Nanobody substitutions against gamma-glutamylcyclotransferase

The target was a gamma-glutamylcyclotransferase from Thermodesulfobacteriota, possibly a single domain of it.

Target sequence: MSERSPPSDCVFVYGTLKRGGRYHRRIAPFARAWAEGWVPGRLVDLGAYPGWVPGRGRVWGEVVRIEPAAEALAVLDDLEDYHGPGDPANLYERVRVRVETGTGPVEAWAYRYLGPTAGRRVVPGGRWPVGRPGLG

Starting nanobody, numbered sequentially along the chain: QVQLQESGGGLVQAGGSLRLSCAASGSSIIIYDMGWYRQAPGKQRELVAHSELLGYATYADSVKGRFTISRDNAKNTVYLQMNSLKPEDTAVYYCNAERVKRTGVIYTYWGQGTQVTVSS

This is the structural model for those sequences.
Amino acid sequence: MSERSPPSDCVFVYGTLKRGGRYHRRIAPFARAWAEGWVPGRLVDLGAYPGWVPGRGRVWGEVVRIEPAAEALAVLDDLEDYHGPGDPANLYERVRVRVETGTGPVEAWAYRYLGPTAGRRVVPGGRWPVGRPGLG
Amino acid sequence: QVQLQESGGGLVQAGGSLRLSCAASGSSIIIYDMGWYRQAPGKQRELVAHSELLGYATYADSVKGRFTISRDNAKNTVYLQMNSLKPEDTAVYYCNAERVKRTGVIYTYWGQGTQVTVSS
Repeated sequence: MSERSPPSDCVFVYGTLKRGGRYHRRIAPFARAWAEGWVPGRLVDLGAYPGWVPGRGRVWGEVVRIEPAAEALAVLDDLEDYHGPGDPANLYERVRVRVETGTGPVEAWAYRYLGPTAGRRVVPGGRWPVGRPGLG
Repeated sequence: QVQLQESGGGLVQAGGSLRLSCAASGSSIIIYDMGWYRQAPGKQRELVAHSELLGYATYADSVKGRFTISRDNAKNTVYLQMNSLKPEDTAVYYCNAERVKRTGVIYTYWGQGTQVTVSS
């Protein structure tokens, strides 16, 4: 099934794409609005970047309204190495999620980690730390 | 994956202008940081201009105020407008594309280059 590409949409970012994050500059050209929120699951520490996986808990991040959505998602898919649904090469999958925000739930895209988690630490509180601006 | 082809070079008198084009194929330029480099005979290749999607551009000190990098995403093309050209701008100019994966891996692609010759 081909999905329509609406002119704007939302993405939930919980790691290196957040404001202050290492790769924030990849989403910033498309970003029009930001709100804090969370999704159910666990955040695992993969070293330089995190992974959101199923589990108990909350993963905290930001909902970003993106425009034009199709271009934004193409950039993010490339960064996340997402090749489309079910591709065995995917490190992350892009899924629809319901993000809980202070002003109510928001439907968004998010990237869920598909790789191994054995031996990885769970990030305390489900919040990925971000570096200083300009350092990543 | 991306293929880059420069055009627009040539012979121009000092004080003149040229516009270089870098046509990309095989991949959209929206996923890349794009840039222009140049190499004069006997010198190392040097950065001339670098462009990000935010429209932030950086320039070598020697070309600042005279050169402008721009993108046309619809045409999948990057340009270098070169004004007030000087003989020391004589070089082969190369288009460059870089993309990064979240793991930190960087992929770098180069065009074949286009000659710019500025006569006194």

All structures and binding outcomes described here were predicted by a model, not measured.

The first design changed the binder's Thr103 to Asp, in CDR3, where the threonine rested against the target's Tyr49. By the model's reckoning, this was a far weaker binder than the baseline, the starting nanobody. No reliable pose emerged, so there were no new contacts to read. Plausibly, a carboxylate was repelled by the target's Asp78, Glu80 and Asp81, which lay along this loop.

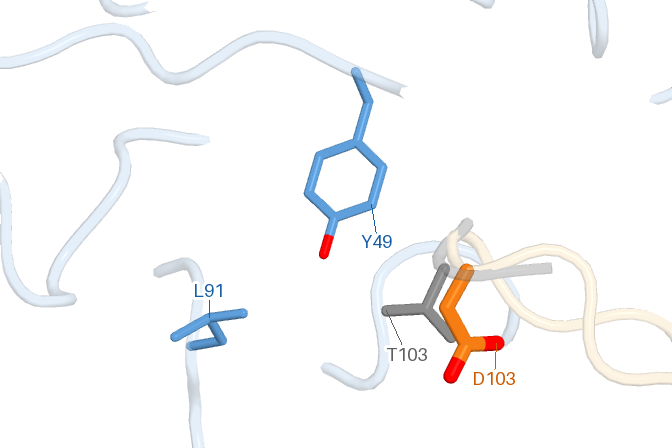
Thr103 to Asp is shown with the target's Tyr49 and Leu91, the old side chain in gray, the new one in orange and target residues in blue. Throughout, dashed lines are the polar contacts of just the one model drawn; only those that persist from model to model count as bonds in the text.

The next design took Arg99 to His, also in CDR3. The arginine lay against the target's Asp78 and formed a salt bridge with it. The variant was predicted to bind about as well, and the baseline stood. Histidine kept the packing and made a hydrogen bond to Asp78, which apparently substituted for the charge pair, while the binder's Leu54 lost touch with the target's Ala28.

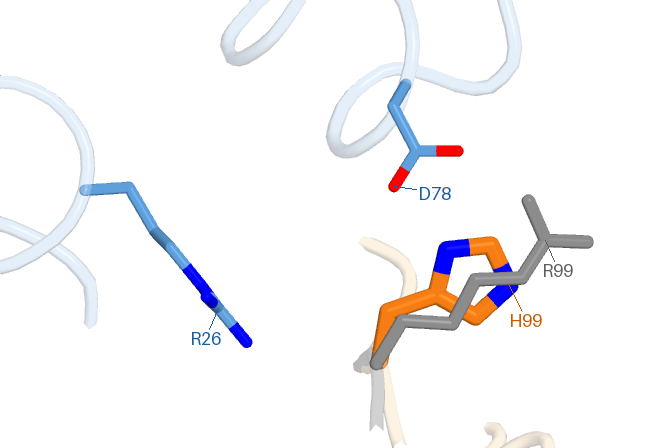
Arg99 to His is shown with the target's Arg26 and Asp78.

Arg99 to Asn put a smaller, neutral amide in place of that same salt bridge. It left predicted binding essentially unchanged and was not kept. Asparagine hydrogen-bonded to Asp78 without packing against it, and the binder's Ile30 and Leu54 slipped off the target's Val75 and Ala28, respectively. A hydrogen bond donor seemed to be enough at position 99.

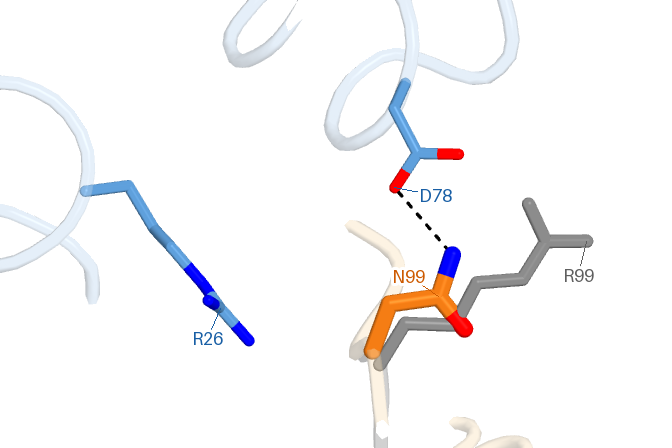
Arg99 to Asn is shown with the target's Arg26 and Asp78.

Gly104 to Leu added a side chain where CDR3 only grazed the target's Arg22 and Tyr23. The model rated this a weaker binder than the baseline, and it was dropped. Leucine did settle against Tyr23, so the cost may have lain in the backbone, since glycine allows loop conformations that are strained for other residues.

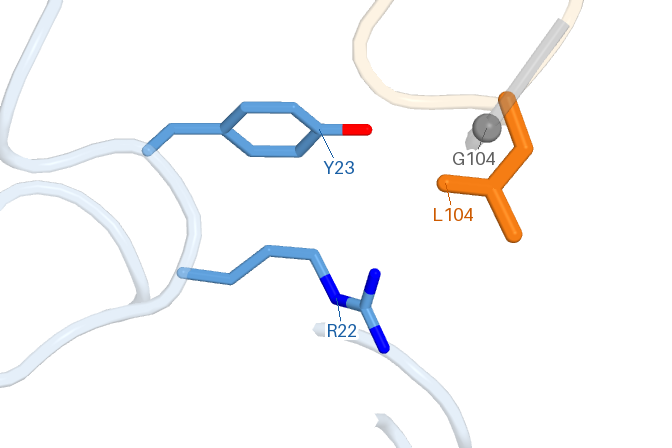
Gly104 to Leu is shown with the target's Arg22 and Tyr23.

Then came Arg102 to Met. This CDR3 arginine lay against the target's Tyr49, Leu79 and Tyr92, formed a salt bridge with Glu80 and shared a backbone hydrogen bond with Leu79. The variant was predicted to bind better and became the baseline. Methionine kept the backbone bond and nestled among Thr16, Tyr23, Tyr49, Leu79 and Glu80, though the Tyr92 contact went, as did that of the binder's Ile30 with the target's Val75. A slim, flexible, uncharged chain probably suited this largely aromatic and aliphatic pocket well enough to outweigh the lost salt bridge.

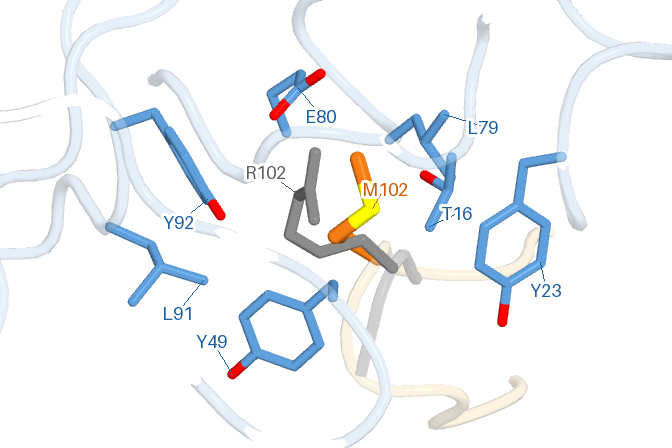
Arg102 to Met is shown with the target's Thr16, Tyr23, Tyr49, Leu79, Glu80 and Tyr92.

Thr103 to Val swapped the hydroxyl for a methyl in the residue touching the target's Tyr49. Against the new baseline, it was predicted to make a far poorer binder and was discarded. Valine still touched Tyr49, so the contacts did not explain the drop. With the shape nearly unchanged, the polarity of the hydroxyl was the likeliest missing ingredient.

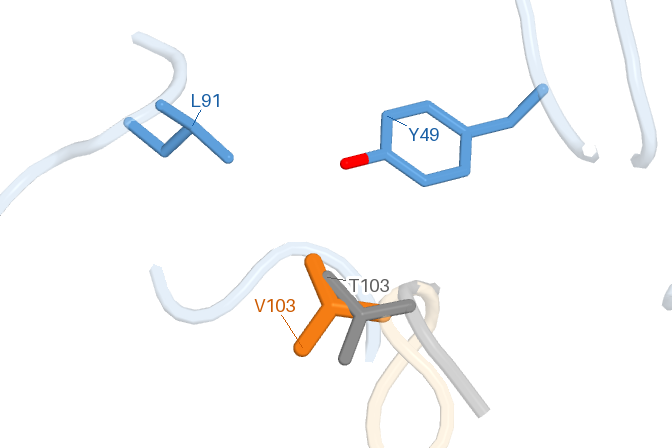
Thr103 to Val is shown with the target's Tyr49 and Leu91.

In CDR2, Leu54 to Ile altered a residue lying against the target's Pro29 and Phe30. By the model's reckoning this was a stronger binder, and it became the baseline. Isoleucine itself only brushed Pro29, but the binder's Glu52 gained a salt bridge to the target's Arg26, while its Tyr56 and Val100 reached the target's Arg25 and Arg26, respectively. The binder's Ile31 left the target's Val75, and Arg99 no longer packed against Asp78. The benefit seemed indirect, as though the β-branched residue had reseated the loop against the arginine-bearing helix.

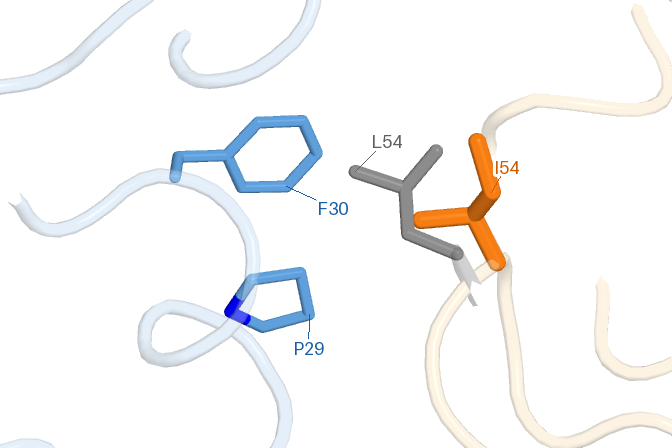
Leu54 to Ile is shown with the target's Pro29 and Phe30.

Val105 to Thr changed a CDR3 residue with no lasting contact with the target. The variant was predicted to bind worse and was set aside. Threonine made no contact either, but the newly gained interactions of the binder's Glu52, Tyr56 and Val100 with the target's arginines disappeared. The valine may have helped hold the loops in position from outside the interface.

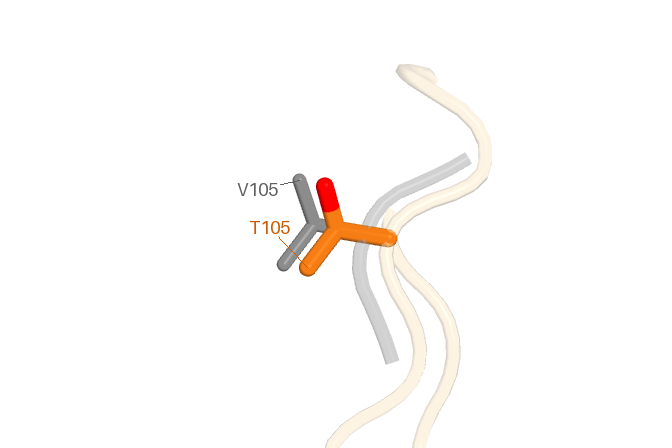
Val105 to Thr is shown with no target residue close enough to be drawn.

Thr103 to Ile put a larger hydrophobic group in place of the threonine beside the target's Tyr49. It left a far poorer predicted binder, and the baseline stayed. Isoleucine kept the Tyr49 contact, the binder's Met102 traded the target's Thr16 for Tyr92, and Arg99 again packed against Asp78. These modest shifts hardly accounted for the loss, but together with valine the result suggested that a purely nonpolar side chain did not suit this position.

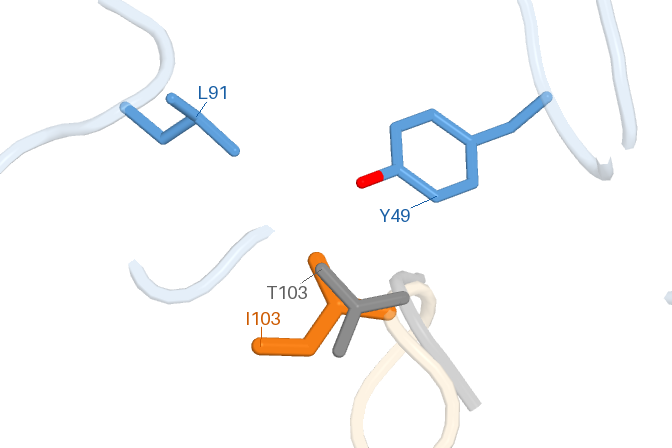
Thr103 to Ile is shown with the target's Tyr49 and Leu91.

Gly55 to Ala added a methyl in CDR2, where the glycine only skimmed the target's Pro29. The model judged this a stronger binder than the baseline, and it was carried forward. Alanine sat against the proline ring with no other change in contacts, presumably filling a small gap with nonpolar surface and perhaps stiffening the loop.

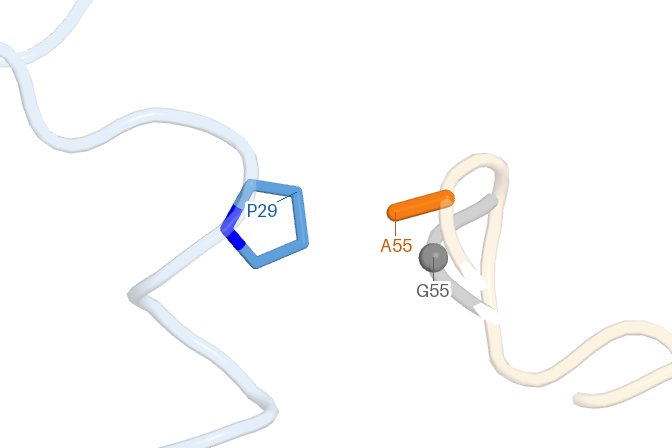
Gly55 to Ala is shown with the target's Pro29.

Glu52 to Ile replaced a CDR2 residue that lay along the target's Arg25 and formed salt bridges with both Arg25 and Arg26. The variant was predicted to bind worse and was not kept. Isoleucine preserved the packing against Arg25 but neither bridge, suggesting that the charge was what counted opposite this basic patch.

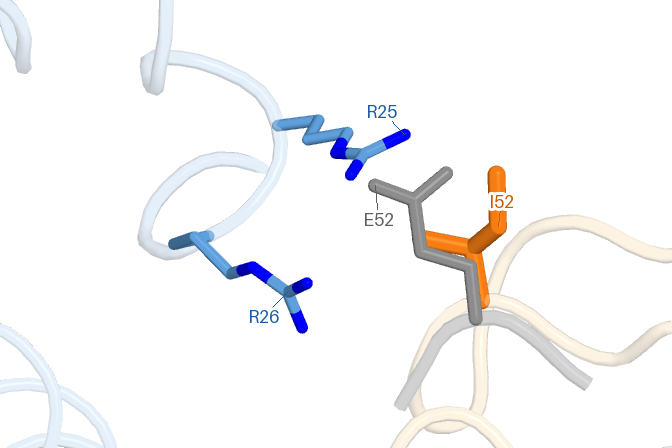
Glu52 to Ile is shown with the target's Arg25 and Arg26.

In CDR1, Ile31 to Leu rearranged a side chain resting on the target's helix at Ala74 and Asp78. Against the baseline, it gave a poorer predicted binder and was dropped. Leucine kept both contacts and added Val75, and the binder's Arg99 regained its packing against Asp78, but its Leu53 lost Val75. The new leucine may simply have displaced a better-placed neighbor.

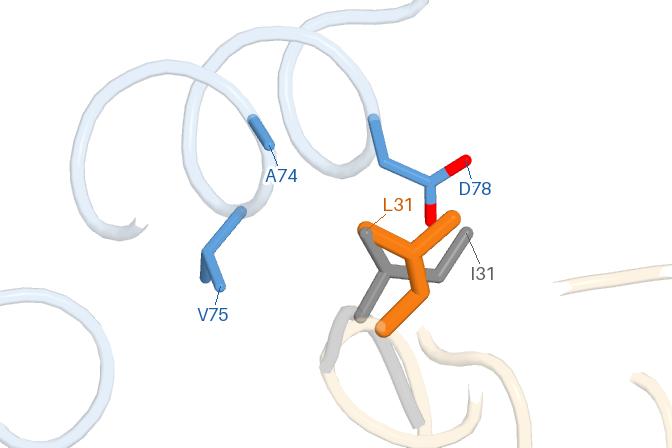
Ile31 to Leu is shown with the target's Ala74, Val75 and Asp78.

Met102 to Trp introduced a large ring where methionine touched the target's Tyr23, Tyr49, Leu79 and Glu80. By the model's reckoning this was a far weaker binder, and methionine stayed. Tryptophan kept the backbone bond to Leu79 and reached Leu91, but lost Tyr23. The binder's Val100 and Thr103 also came off the target's Tyr23 and Tyr49, respectively, although Gly104 gained a backbone hydrogen bond to Tyr23 and Arg99 packed against Asp78. The rigid indole was probably too bulky for the pocket and shifted the loop.

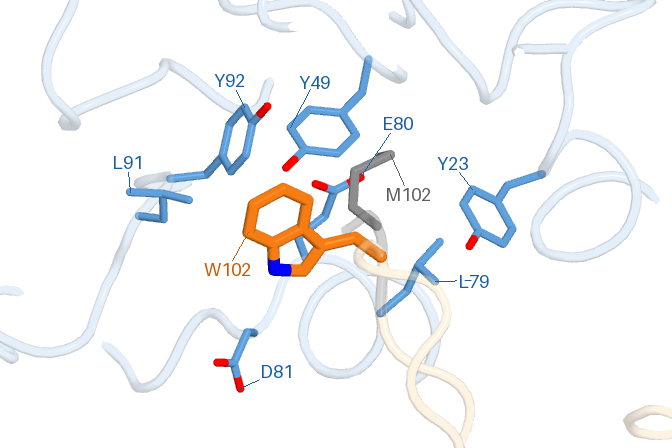
Met102 to Trp is shown with the target's Tyr23, Tyr49, Leu79, Glu80 and Leu91.

Tyr56 to Ile removed a CDR2 ring that lay against the target's Arg25 and Pro29. The variant was predicted to bind worse, and the baseline held. Isoleucine made no persistent contact, likely lacking the reach and flat face that let tyrosine cover both residues.

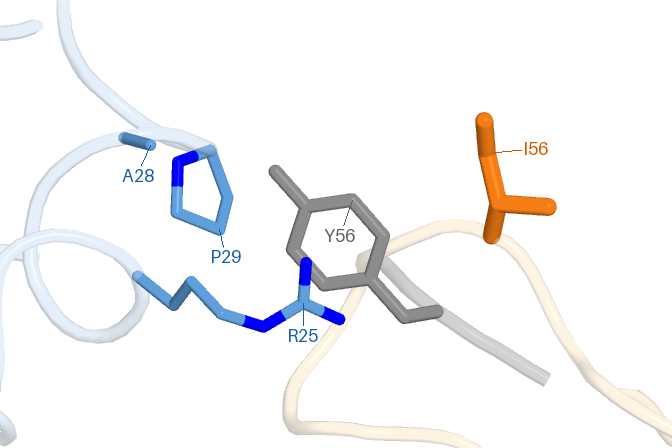
Tyr56 to Ile is shown with the target's Arg25, Ala28 and Pro29.

Thr103 to Arg exchanged the threonine against the target's Tyr49 for a long, positive side chain. Predicted binding was about unchanged, so threonine remained. Arginine touched Tyr49 and Leu91 and formed a salt bridge with the target's Asp81, while the binder's Met102 lost its contact with Glu80. Taken with Asp, Val and Ile, this suggested that the position needed a polar hydrogen bond donor without negative charge.

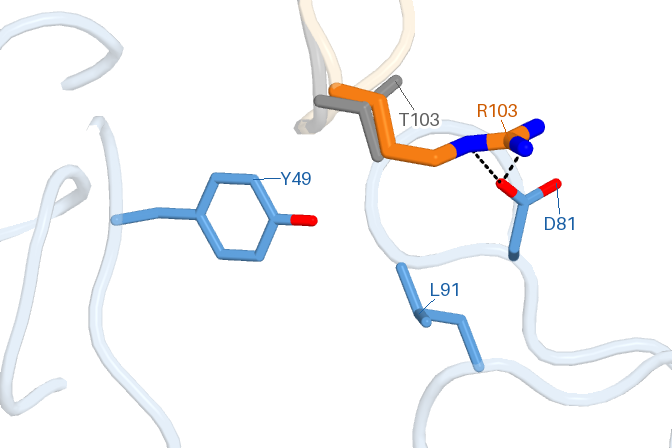
Thr103 to Arg is shown with the target's Tyr49, Asp81 and Leu91.

The best design overall combined Arg102 to Met, Leu54 to Ile and Gly55 to Ala. It was predicted to bind far better than the starting nanobody, with a confidently modelled interface.

Its sequence: QVQLQESGGGLVQAGGSLRLSCAASGSSIIIYDMGWYRQAPGKQRELVAHSELIAYATYADSVKGRFTISRDNAKNTVYLQMNSLKPEDTAVYYCNAERVKMTGVIYTYWGQGTQVTVSS

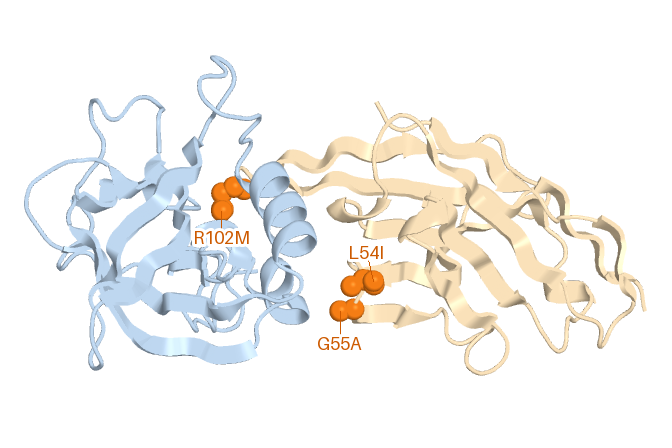
The final complex is shown with the target in pale blue, the binder in pale orange and the side chains that differ from the start as orange spheres.

For this target, the predictions favored a CDR3 anchored by a flexible, nonpolar methionine at 102, in the pocket formed by the target's Tyr23, Tyr49, Leu79 and Glu80. Beside it, the binder's Lys101, never varied, paired with the target's Asp78 and Asp81. Position 99 accepted Arg, His or Asn as a partner for Asp78, and position 103 accepted Thr or Arg against Tyr49.

Opposite the target's Arg25 and Arg26, they favored acidic residues: Glu52 proved better than isoleucine, and the untested Asp33 also paired with Arg26. Around the target's Pro29, the preferred binder residues were a small alanine at 55 and an aromatic tyrosine at 56, with isoleucine at 54 apparently setting the loop. Isoleucine at 31, together with Ile30 and Leu53, covered the target's helix from Glu71 to Asp78.

The predictions argued most strongly against an acidic or purely hydrophobic residue at 103 and a bulky ring at 102. They also favored leaving Gly104 and Val105 alone, although neither made much contact with the target.